The target was large ribosomal subunit protein uL18: MKTSAKRRETQRLRRHRRVRRKISGTAERPRLVVHRSSKHLQAEVVDDTSGRVLAAASTLSSELRKLRAEEKTNKTALSKAAGQLVAERARAAGVTRVVFDRGGYLYHGRVAAFAAGAREAGLEF

The starting nanobody, numbered sequentially along its chain, was: QVQLVESGGGLVQAGGSLRLSCAASGSVSSINSAGWYRQAPGKERELVAAIYLRVLTNYADSVKGRFTISRDNAKNTVYLQMNSLKPEDTAVYYCNFLKVDDDGGDYTRYDYWGKGTPVTVSS

Folding the sequences together gives this model.
């Protein structure tokens, strides 16, 4: 027979694990974090120990202007290009290894395409 | 030119609360990230809390559960709500804004720092 005390303890343990499973970046392996809106995707590479942003890119970045203007470009293709761009900028800043933070989004669609682009451009995660 | 103005610091008893504000002046658009740092006498400046991508928060372990960072994008203002203050929180608190200029084929990052607001927590 299941009791309310056991249920509360289970929920407490889940909350505790959630608090302890924080994805965190360092200078040697920064955090690649994404935020997805209905139309666009933004990304930053951050060193959580210093609070510094080492690289950034988005589907609105100026380098992607021509791709955005093409009639056949969809959000997924644009997200992949943003992944390539942030990876190129991160590597220019000396970053090759990151910890990927999906920002709470599921790993498919635009987020998966972004990650594939970043890996193709040389980021390891 | 962007200038940051912190306010809300001061002297408070242990267990008390303070709310810090940091407002950006000038023509400021496209602020990407913001944060609060602190520096105690004789120590290095350290991260307290940050907001990345306008919405994603990060906290130093020493302040988790006690401090809350937030921002008002319309006012280009970032806040730090500090609850359950301890003497160890005594420091000068600095705000930081990051603007990314990503047009014209050039990619430039601008860091702006405030002058700091002192916070003293007495026993």
């Amino acid at each position: 027979m299941k009791t309310s005390a056991k249920r509360r303890e289970t929920q407490r343990l889940r909350r505790h694990r959630r608090v302890r499973r924080k994805i965190s970046g360092t200078a040697e392996r920064p955090r690649l974090v994404v935020h997805r809106s209905s139309k666009h995707l933004q990304a930053e590479v951050v060193d959580d120990t210093s609070g510094r942003v080492l690289a950034a890119a988005s589907t609105l970045s100026s380098e992607l202007r021509k791709l955005r203007a093409e009639e056949k470009t969809n959000k997924t293709a644009l997200s992949k290009a943003a992944g390539q761009l942030v990876a190129e900028r991160a590597r220019a800043a000396g970053v090759t290894r990151v910890v990927f933070d999906r920002g709470g989004y599921l790993y498919h669609g635009r987020v998966a395409a972004f990650a594939a682009g970043a890996r193709e451009a040389g980021l390891e995660f | 030119q962007v200038q940051l103005v912190e306010s809300g610091g001061g002297l408070v008893q242990a267990g008390g609360s303070l709310r810090l504000s940091c407002a950006a002046s000038g023509s400021v658009s496209s602020i990407n990230s913001a944060g609060w740092y602190r520096q105690a006498p004789g120590k290095e400046r350290e991260l307290v809390a940050a907001i990345y991508l306008r919405v994603l928060t990060n906290y130093a372990d020493s302040v988790k559960g006690r401090f809350t960072i937030s921002r008002d994008n319309a006012k280009n203002t970032v806040y730090l709500q500090m609850n359950s203050l301890k003497p160890e929180d005594t420091a000068v608190y600095y705000c930081n804004f990051l603007k990314v200029d990503d047009d014209g084929g050039d990619y430039t990052r601008y860091d702006y720092w405030g002058k700091g607001t002192p916070v003293t927590v007495s026993s």

All structures here were computed, and the binding outcomes drawn from them are predictions rather than measurements.

## Variant 1

Three binder edits, serine 33 to asparagine in CDR1, leucine 53 to histidine in CDR2 and tyrosine 107 to glutamine in CDR3, were predicted to weaken binding. Neither this variant nor the starting design could be placed reliably on the target, so no contact explained the difference. The starting design remained the parent sequence, the one on which further edits were made.

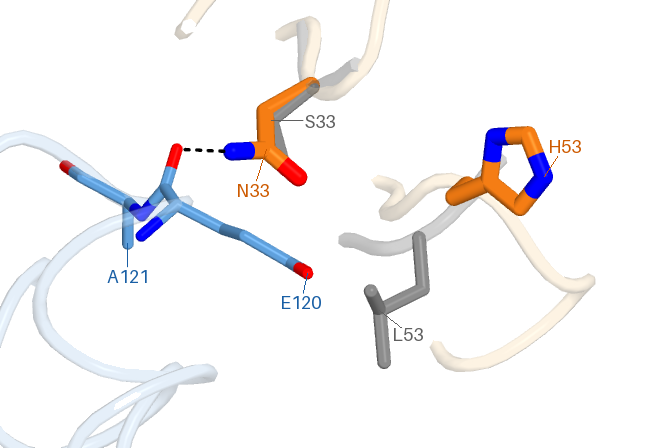
Leucine 53 to histidine and serine 33 to asparagine near target Glu120 and Ala121, with old side chains gray, new ones orange and target residues blue. Each close-up shows one of several predicted models, with close polar atoms joined by dashes; the description keeps to bonds found in a majority of the models.

## Variant 2

With tyrosine 52 to histidine and asparagine 58 to aspartate in CDR2, plus aspartate 102 to asparagine in CDR3, the nanobody ranked lower. The edits shrank an aromatic ring and in effect moved a negative charge between loops, but no clear binding mode emerged.

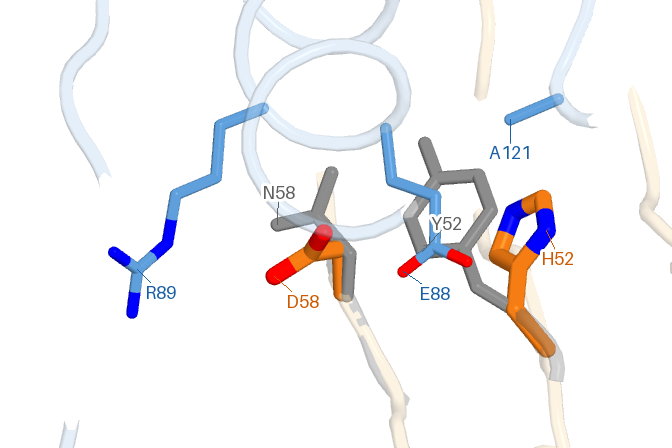
Tyrosine 52 to histidine and asparagine 58 to aspartate, with target Glu88, Arg89 and Ala121.

## Variant 3

Pairing leucine 53 to alanine with aspartate 103 to glutamate in CDR3 made predicted binding weaker. Alanine removed most of a hydrophobic side chain, while glutamate lengthened an acidic one. The placement was too uncertain to show which mattered.

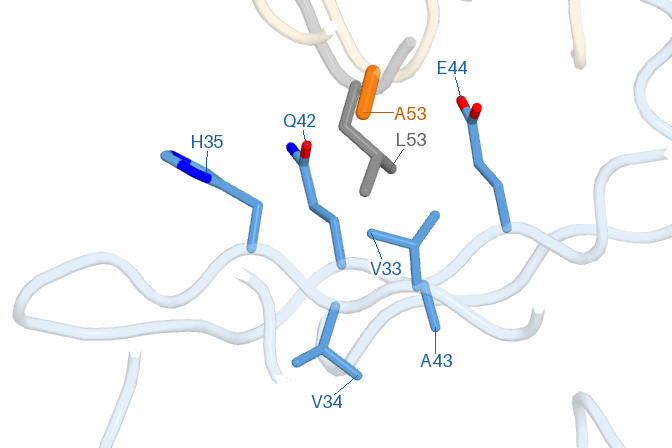
Leucine 53 to alanine beside target Val33, His35, Gln42 and Glu44.

## Variant 4

The predicted effect of tyrosine 52 to arginine with aspartate 102 to asparagine was negative. Both edits made the binder more positive, which might suit an arginine-rich target poorly, though there were no dependable contacts to support that reading.

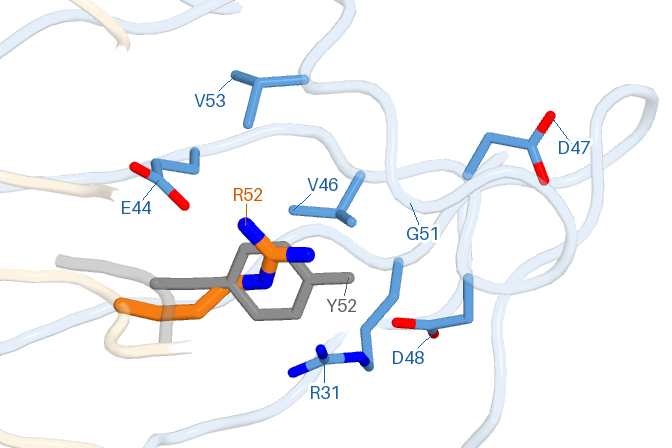
Tyrosine 52 to arginine among target Arg31, Glu44, Val46 and Asp48.

## Variant 5

A variant carrying asparagine 32 to serine in CDR1 and leucine 53 to proline was predicted to bind worse. Proline restricts the backbone and lacks an amide hydrogen, so it may have altered CDR2, but the modelled complex was too poorly defined to tell.

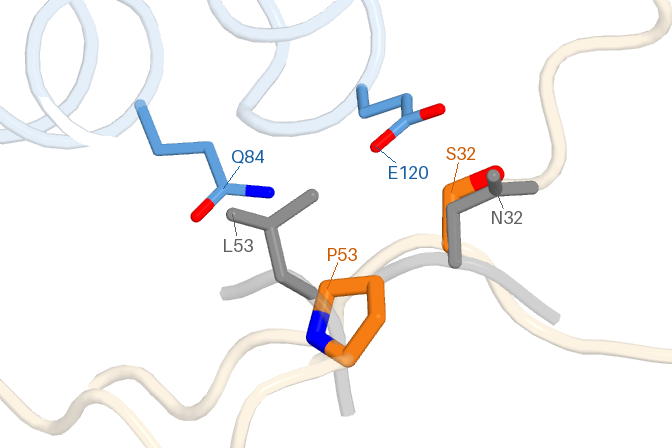
Leucine 53 to proline and asparagine 32 to serine near target Gln84 and Glu120.

## Variant 6

Three CDR3 edits, asparagine 96 to tyrosine, glycine 105 to arginine and tyrosine 107 to histidine, together ranked lower than the parent sequence. They added bulk and charge to the loop and removed a flexible glycine, without settling the nanobody on a site.

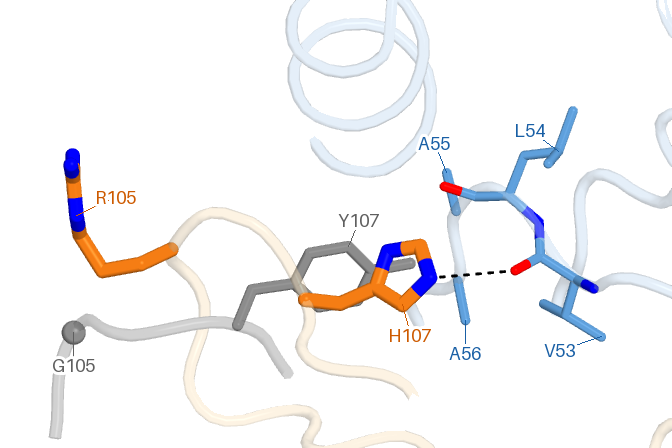
Tyrosine 107 to histidine and glycine 105 to arginine beside target Val53 to Ala56.

## Variant 7

Serine 33 to alanine, tyrosine 59 to tryptophan in CDR2 and glycine 104 to leucine in CDR3 were jointly predicted to weaken binding. Each loop gained nonpolar surface, which generally helps only when buried against a matching patch. No such fit could be established.

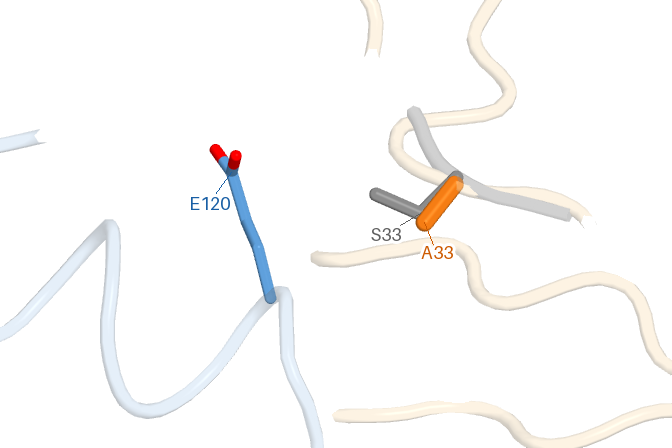
Serine 33 to alanine, shown with target Glu120.

## Variant 8

After leucine 53 to tyrosine and tyrosine 107 to arginine, predicted binding was weaker. CDR2 gained an aromatic ring and CDR3 traded one for a charge, but where either loop met the target stayed unresolved.

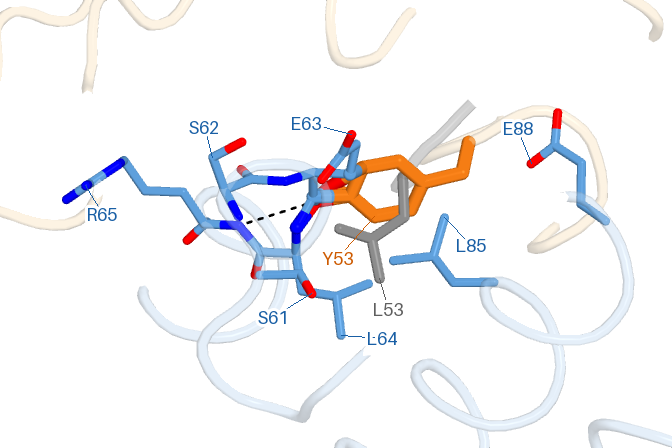
Leucine 53 to tyrosine near target Ser61 to Arg65, Leu85 and Glu88.

## Variant 9

Combining asparagine 32 to serine, leucine 53 to proline and asparagine 58 to tyrosine had a negative predicted effect. Adding an aromatic side chain to the edits of variant 5 thus failed to rescue them, and the binding geometry remained doubtful.

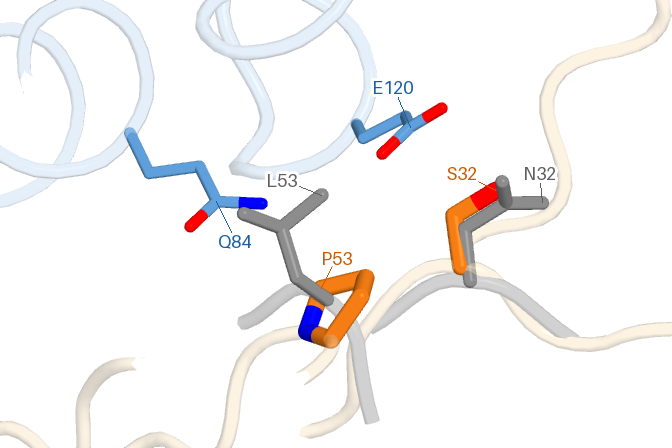
Asparagine 32 to serine and leucine 53 to proline, with target Gln84 and Glu120.

## Variant 10

With leucine 53 to arginine and aspartate 103 to asparagine, the nanobody was predicted to bind worse. A hydrophobic side chain became charged and an acid was neutralized, with no trustworthy interface to interpret. The parent sequence was still the starting design.

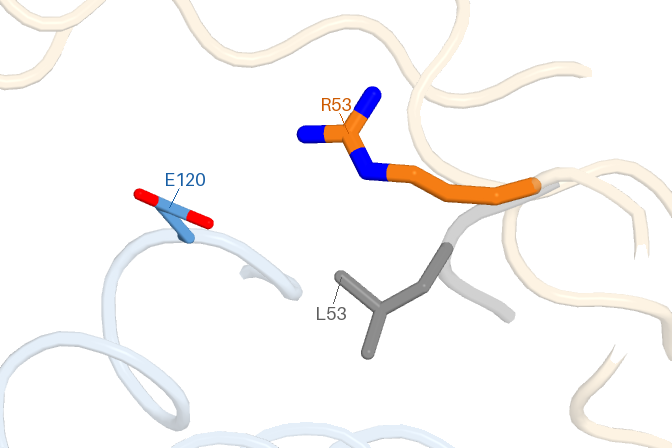
Leucine 53 to arginine near target Glu120.

## Variant 11

Two CDR3 edits, leucine 98 to alanine and glycine 105 to isoleucine, ranked far higher and gave the new parent sequence. The nanobody now had a well-defined position, with its Ile105 against target Val53, Leu54 and Ala55, a nonpolar stretch of strand suited to a branched hydrocarbon side chain.

Binder Ala98 made no consistent target contact, so any contribution was probably indirect, perhaps through loop shape. Replacing glycine could also have stiffened the loop. Because the edits came together, neither could take the credit alone.

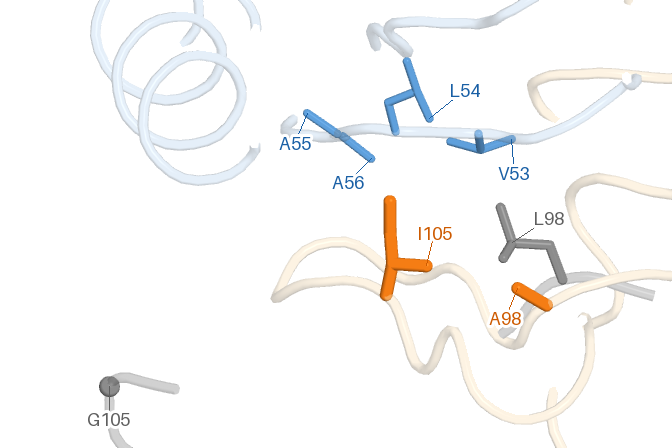
Glycine 105 to isoleucine and leucine 98 to alanine, with target Val53 to Ala56.

## Variant 12

Leucine 53 to phenylalanine with aspartate 103 to tryptophan made predicted binding much weaker. In the parent sequence, binder Leu53 nestled against two target strands, at Val33 to His35 and Gln42 to Glu44, and made a backbone hydrogen bond to Glu44. Binder Asp103 had no lasting contact.

The variant lost that defined placement and was dropped. A rigid ring may have fitted the leucine site poorly, although the bulky tryptophan could equally have disturbed CDR3.

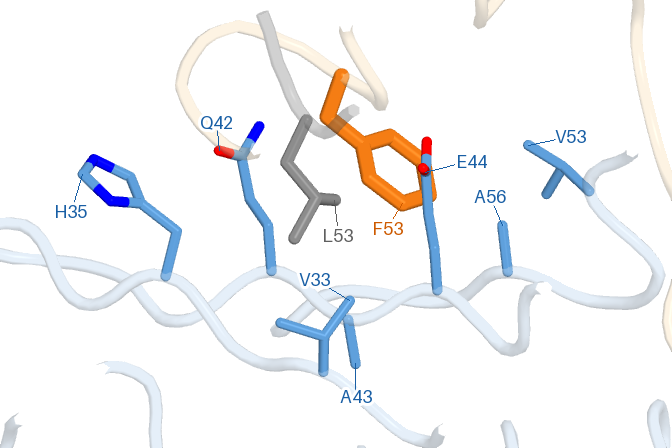
Leucine 53 to phenylalanine among target Val33, His35, Gln42 and Glu44.

## Variant 13

The variant with tyrosine 52 to isoleucine and isoleucine 105 to methionine ranked far lower and was not kept. Binder Tyr52 had rested on target Val46 and Val53, and binder Ile105 on the strand containing that same Val53. Afterwards no reliable arrangement remained. Both replacements were hydrophobic, suggesting that nonpolar character alone was not enough at one or both positions.

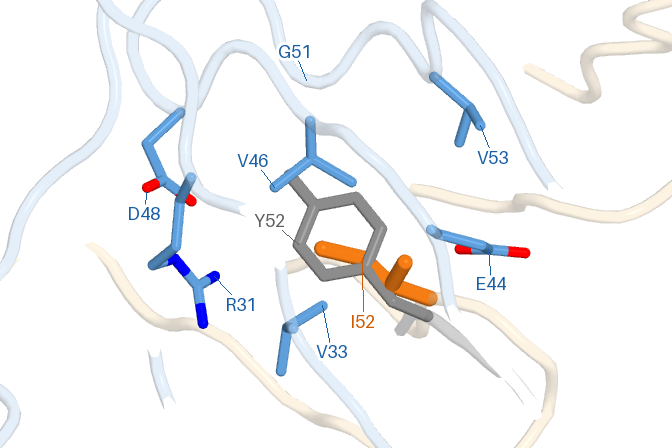
Tyrosine 52 to isoleucine near target Glu44, Val46 and Val53.

## Variant 14

Serine 29 to glycine in CDR1 and isoleucine 105 to glycine were predicted to weaken binding greatly, leaving the parent sequence unchanged. Binder Ser29 had no regular partner on the target, whereas Ile105 had covered target Val53 to Ala55. The complex became uncertain even with binder Ala98 retained. Lost packing or the added flexibility of two glycines could have been responsible.

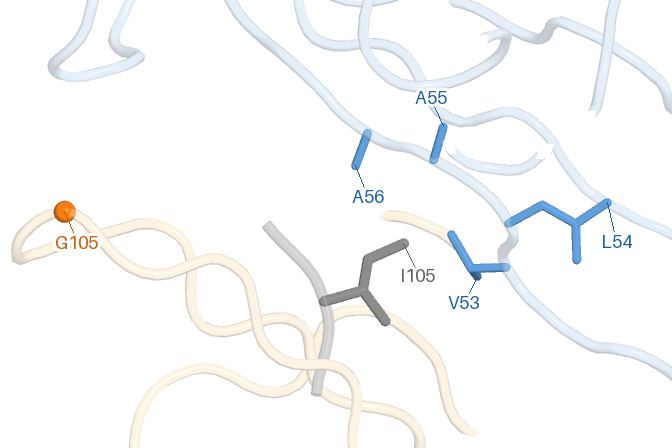
Isoleucine 105 to glycine beside target Val53 to Ala56.

## Variant 15

With asparagine 32 to methionine, tyrosine 52 to arginine and isoleucine 105 to proline, the nanobody was predicted to bind far better and became the parent sequence. Binder Arg52 kept the tyrosine's contact with target Val46, lost that with Val53 and formed a salt bridge to Glu44. Arginine's long stem and charged tip plausibly suited this mixed patch, despite the nearby positive charge of target Arg31. The same edit had ranked lower in variant 4, so any benefit seemed to depend on the surrounding sequence.

Binder Met32 only grazed target Gln42, as Asn32 had grazed Glu44. Binder Pro105 kept no stable contact, so the isoleucine's packing was dispensable here. Both isoleucine and proline limit backbone freedom, which may have been the more important property.

The whole nanobody also shifted. Its Asp102 gained a hydrogen bond to target Ser61 and a backbone-to-backbone one with Ser62, while its framework Tyr37 moved a hydrogen bond from the backbone of target Ser50 to that of Gly51. Binder Leu47 left target Gly51, and binder Asn58 lost its hydrogen bond to target Asp48. The gain could not be assigned to any single edit.

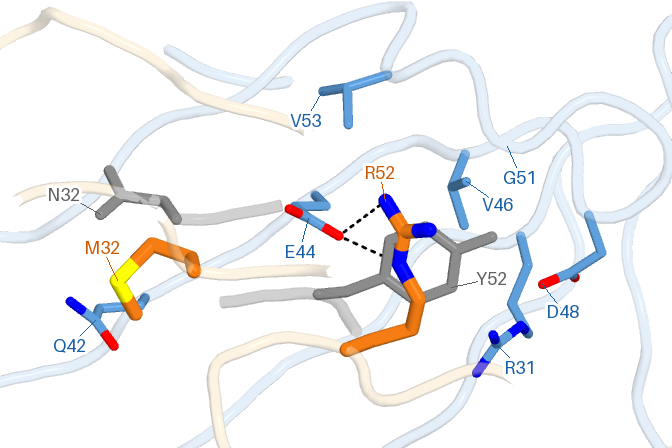
Tyrosine 52 to arginine and asparagine 32 to methionine, with target Arg31, Gln42, Glu44 and Val46.

## Variant 16

The predicted effect of aspartate 106 to arginine, tyrosine 107 to phenylalanine and arginine 109 to lysine, all in CDR3, was negative, and they were discarded. Binder Phe107 still lay against target Arg89 and also touched Ala55 and Ala56, but it lacked tyrosine's hydroxyl and lost the hydrogen bond to the Ala56 backbone.

Binder Arg109 had hydrogen-bonded to the backbone of both target Val53 and Leu54. Lysine kept the packing but only the Val53 bond, and its charge sat near the target's own Arg52. Binder position 106 had no persistent contact either way. The lost hydrogen bonds and possible charge repulsion were reasonable explanations, though neither was isolated.

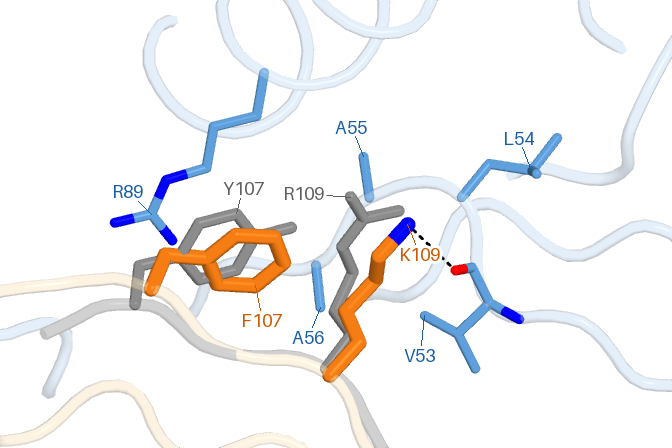
Arginine 109 to lysine and tyrosine 107 to phenylalanine beside target Val53 to Ala56 and Arg89.

## The resulting design

Variant 15 was the best overall and ranked far higher than the start, differing from it at Met32, Arg52, Ala98 and Pro105: QVQLVESGGGLVQAGGSLRLSCAASGSVSSIMSAGWYRQAPGKERELVAAIRLRVLTNYADSVKGRFTISRDNAKNTVYLQMNSLKPEDTAVYYCNFAKVDDDGPDYTRYDYWGKGTPVTVSS

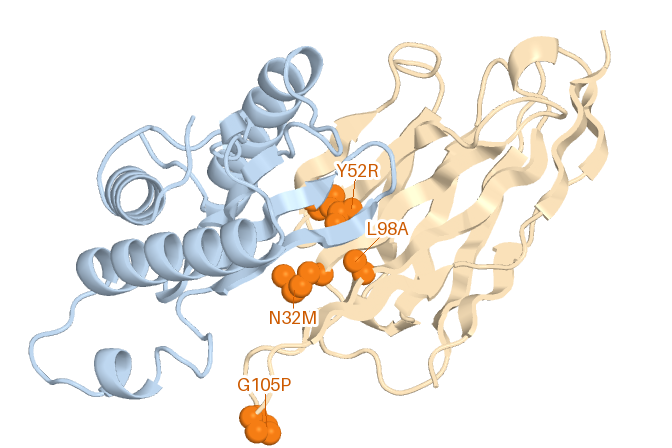
The whole final complex, with the target pale blue, the binder pale orange and side chains that differ from the start as orange spheres.

The predictions favored a binder that gripped the target's strands with both CDR2 and CDR3. In CDR2, this meant an aliphatic Leu53 against target Val33 to His35 and Gln42 to Glu44, beside a long, positive Arg52 reaching Glu44, which also took a hydrogen bond from binder Ser33. Nonpolar binder Val55 and Leu56 extended the interface to the target helix at Leu13 and His16, and framework Tyr37 held the target loop at Ser50 and Gly51.

In CDR3, the models favored an acidic Asp102, paired with target Arg89 and hydrogen-bonded to Ser61 and Ser62, and side chains able to bond to the target's backbone, namely Tyr107 and Arg109. A small Ala98 and a constrained Pro105 accompanied the best predicted binding, possibly by shaping the loop.

Although every edit was tested in combination with others, the predictions argued against replacing binder Leu53, adding flexible glycines at positions 29 and 105, or giving up hydrogen-bonding groups at positions 107 and 109.